Student: An exposed phenylalanine lies amid the strands of this site, on the cystatin domain of human histidine-rich glycoprotein. What does a minibinder need to sit there?

Target sequence: NTKDSPVLIDFFEDTERYRKQANKALEKYKEENDDFASFRVDRIERVARVRGGEGTGYFVDFSVRNCPRHHFPRHPNVFGFCRADLFYDVEALDLESPKNLVINCEVFDPQEHENING

Starting binder: MIKEMKKIVKEGQEAMDKTWRDAIKLAGLAADAGSPGLFNLAMDLKSAASRADAILRVMEAYLDVLEEEEKRQ

Folding the sequences together gives this model.
């Protein structure tokens, strides 16, 4: 009974439905990355779900922005990007507690990258 | 010249979105075939596509700023 149907893949257009998962992932990232403490989830860029015999995976790409109280007019308003992989057992009843959550975030601004901590 | 760069960036975003979706399909098929090596490569491809798309979106935002500056001349 291991492979009586193919893996089911869904690509979601209503990505905002997964904002809670993106927030959970970012909060986990902040636990190890103090430099991101003021960052907030901005846009949920894309979401996919893969369901199979071993469980369900969600792949969530989202942008994040630093929310300081000041602006630099010449600086773009693009702050960072995160990708989150959330994994659930077959019998999971909701999305609140993934079995595993892998999160990676980066800031892509070469002119500001080396000065952001200093 | 800014418009041409934005077009190239937009086309790149579309290509990386397709690659991201295709990588996920490959990962699913690799898992179904019981191939951990191919699965891991597909997941690496997915991550690479995500990162490339993020860079393209940053470039788009930067081009938008440059376009606004050009209009003020």
């Amino acid at each position: 009974n291991t492979k009586d149907s193919p893996v089911l893949i869904d690509f979601f257009e209503d990505t905002e439905r997964y904002r809670k998962q993106a927030n959970k992932a970012l909060e986990k990232y902040k636990e190890e990355n103090d430099d991101f403490a003021s960052f907030r989830v901005d846009r949920i860029e894309r979401v996919a779900r893969v369901r199979g015999g071993e469980g369900t995976g969600y792949f969530v790409d989202f942008s994040v922005r630093n929310c300081p109280r000041h602006h630099f007019p010449r600086h773009p308003n693009v702050f960072g990007f995160c990708r989150a992989d959330l994994f659930y057992d077959v019998e999971a009843l909701d999305l609140e507690s993934p079995k595993n959550l892998v999160i990676n975030c980066e800031v892509f601004d070469p002119q500001e990258h080396e000065n952001i901590n200093g | 010249m800014i418009k041409e760069m934005k077009k190239i960036v937009k086309e790149g975003q579309e290509a990386m979105d397709k690659t991201w979706r295709d990588a996920i399909k490959l990962a699913g098929l690799a898992a179904d075939a019981g191939s951990p090596g191919l699965f891991n490569l597909a997941m690496d491809l997915k991550s690479a596509a995500s990162r490339a798309d993020a860079i393209l979106r940053v470039m788009e935002a930067y081009l938008d700023v440059l376009e606004e500056e050009e209009k003020r001349q």

Tutor: The structures and binding effects here are a prediction model's presumably reasonable guesses, and none is measured. That phenylalanine is the target's Phe59. The binder's first helix covers it along with target Ile9 and Phe11, while the second runs toward target Phe81 and Phe108, past several charged residues.

Student: What does Lys25→Arg/Arg57→Phe do to the binder?

Tutor: Predicted binding is unchanged, so the starting design remains the current lead. On the first helix, arginine covers target Ile9 and Phe11 as lysine does. On the second, Phe57 reaches target Phe79 and removes a positive charge near target Arg43 and Arg46, but sacrifices a salt bridge to Glu45. Those effects may cancel.

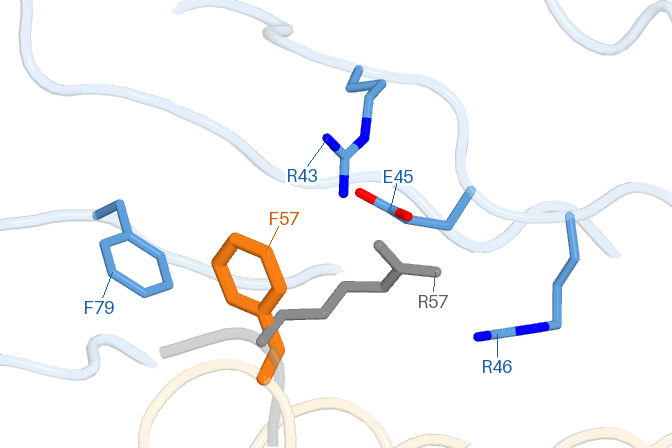
Arg57→Phe, with the old side chain gray, the new one orange, and target Arg43, Glu45, Arg46 and Phe79 blue. Throughout, dashed lines are the polar contacts of just the one model drawn; a bond that most other predictions lack is treated as absent in the text.

Student: And Ile24→Met/Arg51→Gly?

Tutor: Expected affinity stays about level. Met24 keeps target Phe11 and Phe59 but loses Ile9, while Gly51 gives up a salt bridge to target Glu106. That bridge seems dispensable here. Neither substitution is kept.

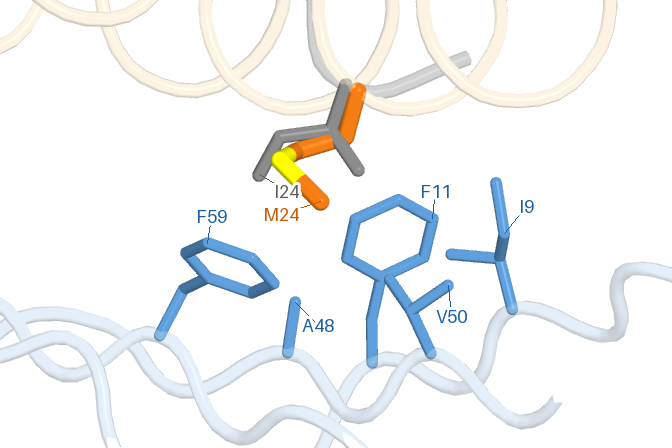
Ile24→Met beside target Ile9, Phe11 and Phe59.

Student: What about Asp32→Ala/Asp53→Ala?

Tutor: This variant is predicted to boost binding and becomes the current lead. Asp32 only grazes target Val7, and its replacement has no stable partner. Ala53 loses a salt bridge to target Arg46. Elsewhere, binder Trp20 gains contact with target Asp61, and binder Ala61 with target Phe79. Alanine favors helices more than aspartate does, which may help, but the two substitutions cannot be judged separately.

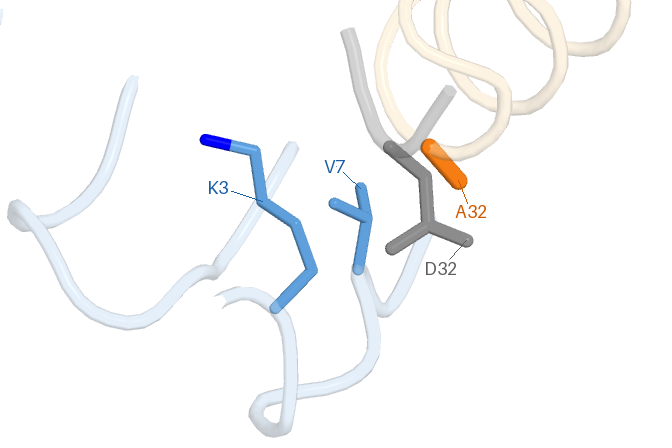
Asp32→Ala near target Lys3 and Val7.

Student: How does Lys25→Arg/Arg57→Trp fare?

Tutor: It is probably less likely to bind, by the model, and is set aside. Position 25 still touches target Phe11. Trp57 trades target Glu45 and Phe81 for Ser63 and Phe79, and the new contacts of binder Trp20 and Ala61 disappear. The bulky ring may shift how the helices sit.

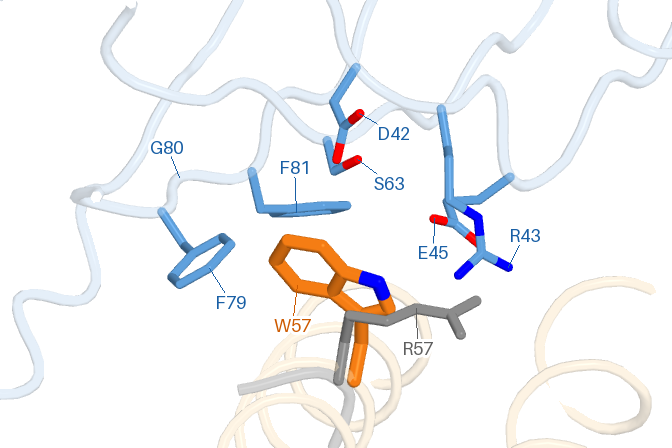
Arg57→Trp among target Glu45, Ser63, Phe79 and Phe81.

Student: What happens with Arg51→Asn/Ile55→Lys?

Tutor: Predicted binding holds steady, and the current lead stays. Asn51 hydrogen-bonds to target Arg83, while Lys55 takes over the salt bridge to target Glu106. Binder positions 54 and 55 both lose target Phe108, so new polar contacts may be offsetting lost hydrophobic ones.

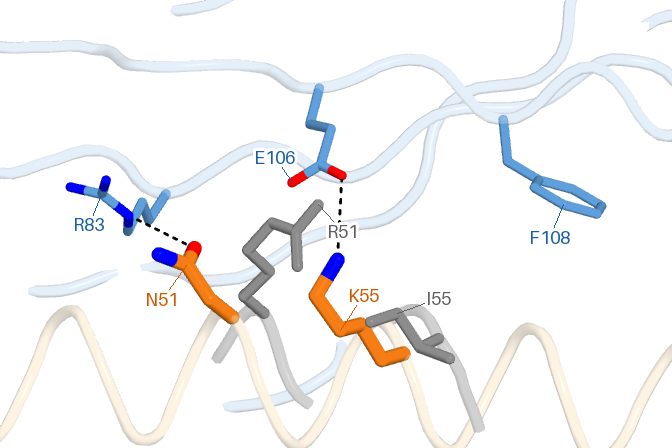
Arg51→Asn/Ile55→Lys with target Arg83, Glu106 and Phe108.

Student: And Trp20→Ile/Tyr62→Leu?

Tutor: Predicted binding is greatly reduced, so both are dropped. Trp20, on the first helix, spans target Phe11, Arg46, Val47, Ala48 and Phe59 and hydrogen-bonds to Asp61. Isoleucine, smaller and lacking a side-chain donor, reaches only Arg46. Leu62 keeps target Pro110 and adds His75, but loses tyrosine's hydrogen bond to Glu114. Losing the tryptophan looks like the main cause, though this pair does not isolate it.

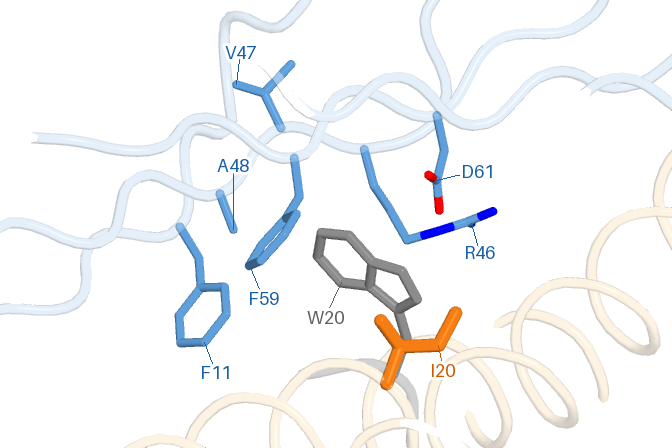
Trp20→Ile amid target Phe11, Arg46, Val47, Ala48, Phe59 and Asp61.

Student: What comes of Lys25→Ile/Ala61→Trp?

Tutor: It is expected to enhance affinity slightly, making it the current lead. Ile25 touches target Ile9 as well as Phe11. On the second helix, Trp61 keeps target Phe79 and extends to Pro110. Both cover more nonpolar surface, and either could supply the small gain.

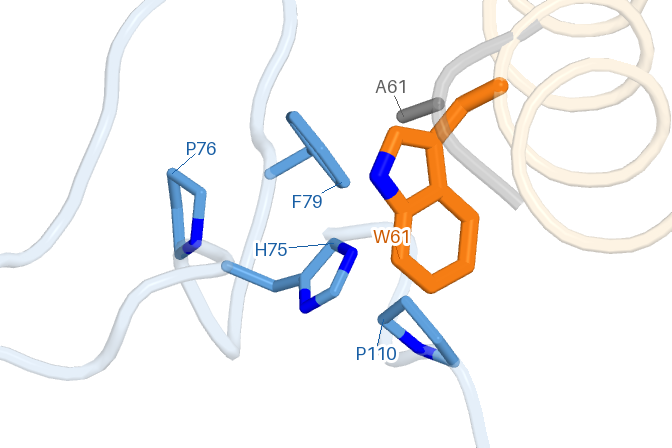
Ala61→Trp near target Phe79 and Pro110.

Student: What about Ile25→Lys/Ser47→Asn?

Tutor: The model finds it about equally likely to bind, so it is not adopted. Lys25 lets go of target Ile9. Asn47, on the second helix, rests against target Arg83 and hydrogen-bonds to it, where serine hardly reaches. A small loss may balance a small gain.

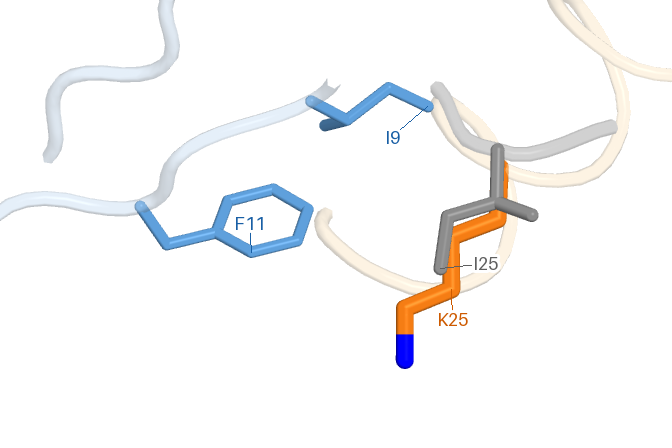
Ile25→Lys beside target Ile9 and Phe11.

Student: And Ile25→Lys/Ala27→Ile/Ser47→Asn/Tyr62→Glu?

Tutor: Predicted binding is improved, and all four pass into the current lead. Ile27 reaches target Phe59, whereas alanine has no stable contact. Asn47 again bonds to target Arg83, Lys25 touches target Ile9 and Phe11, and Glu62 stays against target Pro110. Since the substitutions at 25 and 47 are neutral together, the gain plausibly involves Ile27 or Glu62. Extra hydrophobic cover on Phe59 is an attractive but unproven explanation.

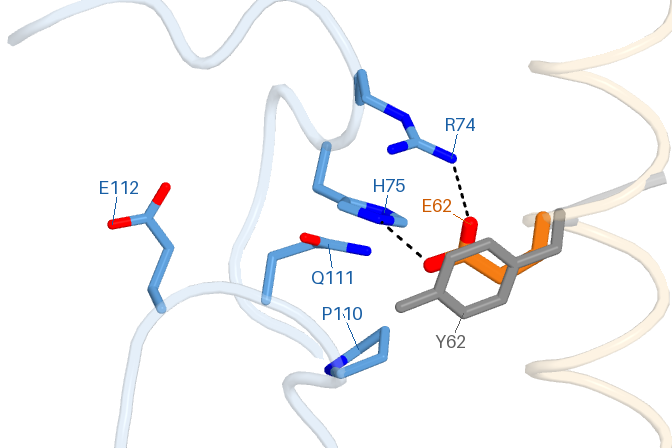
Tyr62→Glu near target Arg74, His75 and Pro110.

Student: How about Arg21→Glu/Gly34→Lys/Arg57→Met/Val65→Glu?

Tutor: No real change in affinity is expected, and none is kept. Glu21 touches target Phe11 as arginine does. Lys34, in the binder's loop, forms a salt bridge with target Asp4, and Glu65 hydrogen-bonds to target Gln111. Met57 lies against target Glu45, Phe79 and Phe81 without the old salt bridge. The added polar contacts may be worth little because water competes for them.

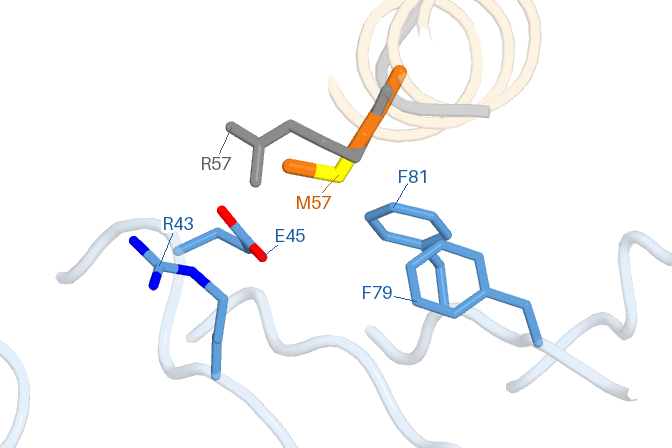
Arg57→Met among target Arg43, Glu45, Phe79 and Phe81.

Student: What does Lys25→Leu/Ala31→Ser/Ala33→Thr/Glu62→Asn do?

Tutor: It is predicted to diminish binding slightly, so the current lead stands. Leu25 covers the same target pair, Ile9 and Phe11. Ser31 and Thr33 merely brush target Thr2. Asn62 loosens its contact with target Pro110, which binder Val58 also loses. That loosening, or the lower helix preference of the three polar replacements, could account for the dip.

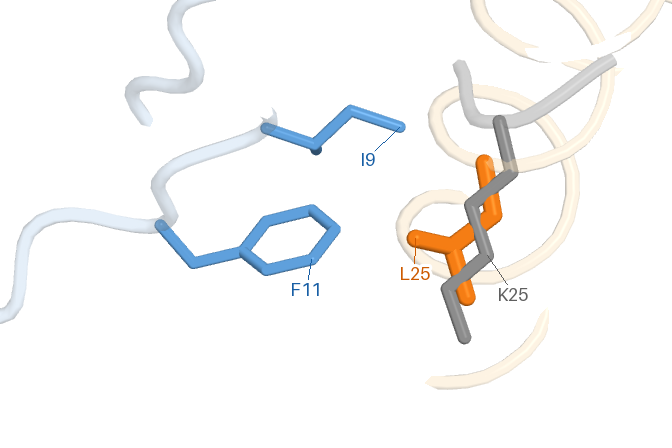
Lys25→Leu beside target Ile9 and Phe11.

Student: And Arg21→Val/Lys25→Tyr/Ala32→Asn/Val65→Asp?

Tutor: This leaves predicted binding where it is, and nothing carries forward. Val21 and Tyr25 meet the same target residues as their predecessors. Asn32 adds contacts with target Asn1 and Val7, and Asp65 with target Arg74 and His75, while binder Ala54 loses target Phe108. Perhaps the carbon stems of arginine and lysine already cover target Phe11 adequately.

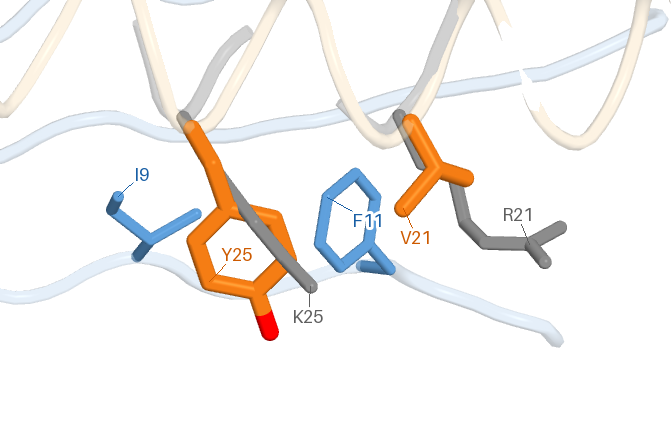
Lys25→Tyr/Arg21→Val with target Ile9 and Phe11.

Student: What about just Arg21→Glu/Val65→Glu?

Tutor: Modelled affinity is much the same, and the current lead stays. Glu21 retains target Phe11 despite the charge reversal. Glu65 sits near the like-charged target Glu114, and binder Val58 exchanges target Pro110 for Phe81. Binder Ala54 again loses target Phe108. The contacts don't explain why these changes cost so little.

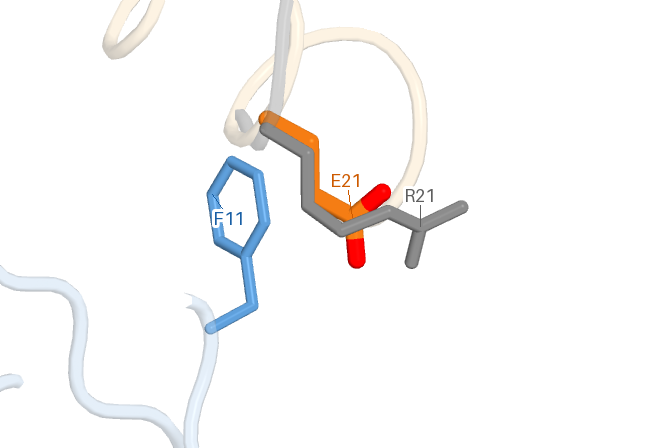
Arg21→Glu beside target Phe11.

Student: And Arg21→Glu/Arg57→Met/Trp61→Ser/Val65→Glu?

Tutor: Predicted binding is again unchanged, so these are left out. Glu21 still meets target Phe11, but Met57 loses the bridge to target Glu45 and only skims the surface. Ser61 gives up target Phe79, and both it and Glu65 hydrogen-bond to target His75. Those bonds, plus a salt bridge from binder Glu68 to target Arg74, may compensate.

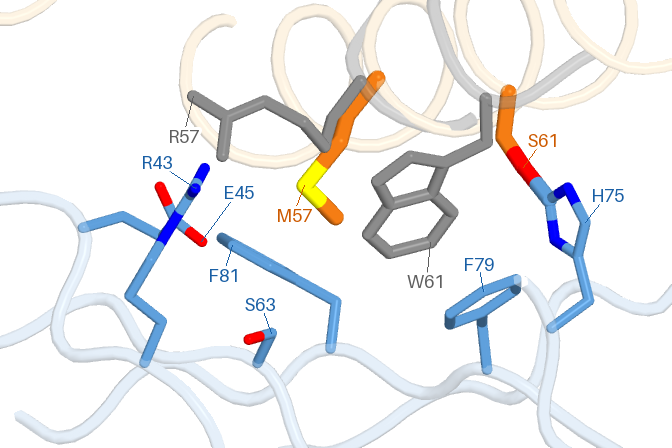
Arg57→Met/Trp61→Ser near target Glu45, His75, Phe79 and Phe81.

Student: What happens with Arg57→Ser/Trp61→Ala?

Tutor: By the model, it is about as likely to bind as the current lead, which it does not replace. Ser57 has no lasting contact, and Ala61 touches target Asn77 instead of Phe79. Apparently neither large side chain is essential, which cautions against crediting Trp61 for the earlier slight gain.

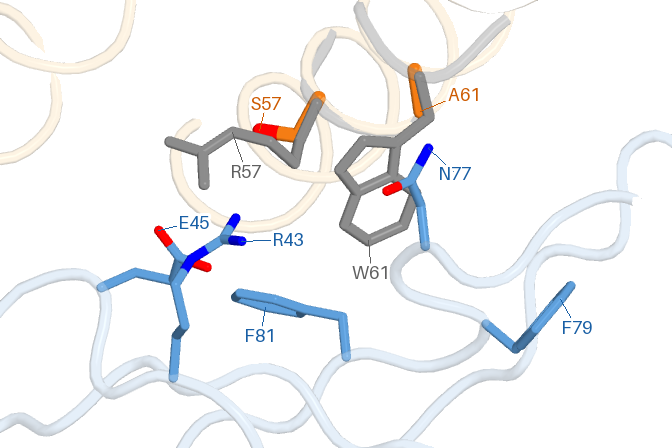
Trp61→Ala/Arg57→Ser near target Glu45, Asn77, Phe79 and Phe81.

Student: Which design comes out best overall?

Tutor: The one carrying Ala27→Ile/Asp32→Ala/Ser47→Asn/Asp53→Ala/Ala61→Trp/Tyr62→Glu. Its predicted binding is greatly improved over the start, and its interface is modelled with confidence.

Final binder: MIKEMKKIVKEGQEAMDKTWRDAIKLIGLAAAAGSPGLFNLAMDLKNAASRAAAILRVMEWELDVLEEEEKRQ

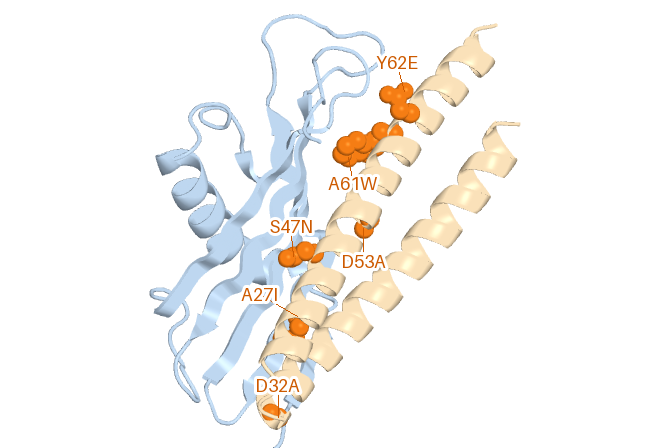
The final complex, with the target pale blue, the binder pale orange, and side chains that differ from the start as orange spheres.

Student: So what does this target want from a binder?

Tutor: The predictions favor hydrophobic cover over target Phe11 and Phe59, supplied by binder Trp20, Ile24, Ile27 and Met43, with the tryptophan also bonding to target Asp61. Along the second helix, polar Lys46, Asn47 and Ser50 pair with target Asp85, Arg83 and Asp61 respectively, and nonpolar Ala54, Ile55 and Val58 cover target Phe108. Alanines at binder positions 32 and 53 are jointly preferred to aspartates.

Binder positions 21, 25, 51, 57, 61 and 65 accept varied side chains, and extra polar contacts with the target's loops bring no clear predicted benefit. The things to avoid, each seen only alongside other substitutions, are shrinking Trp20 above all, probably tryptophan at 57, and more mildly the combination of Leu25, Ser31, Thr33 and Asn62.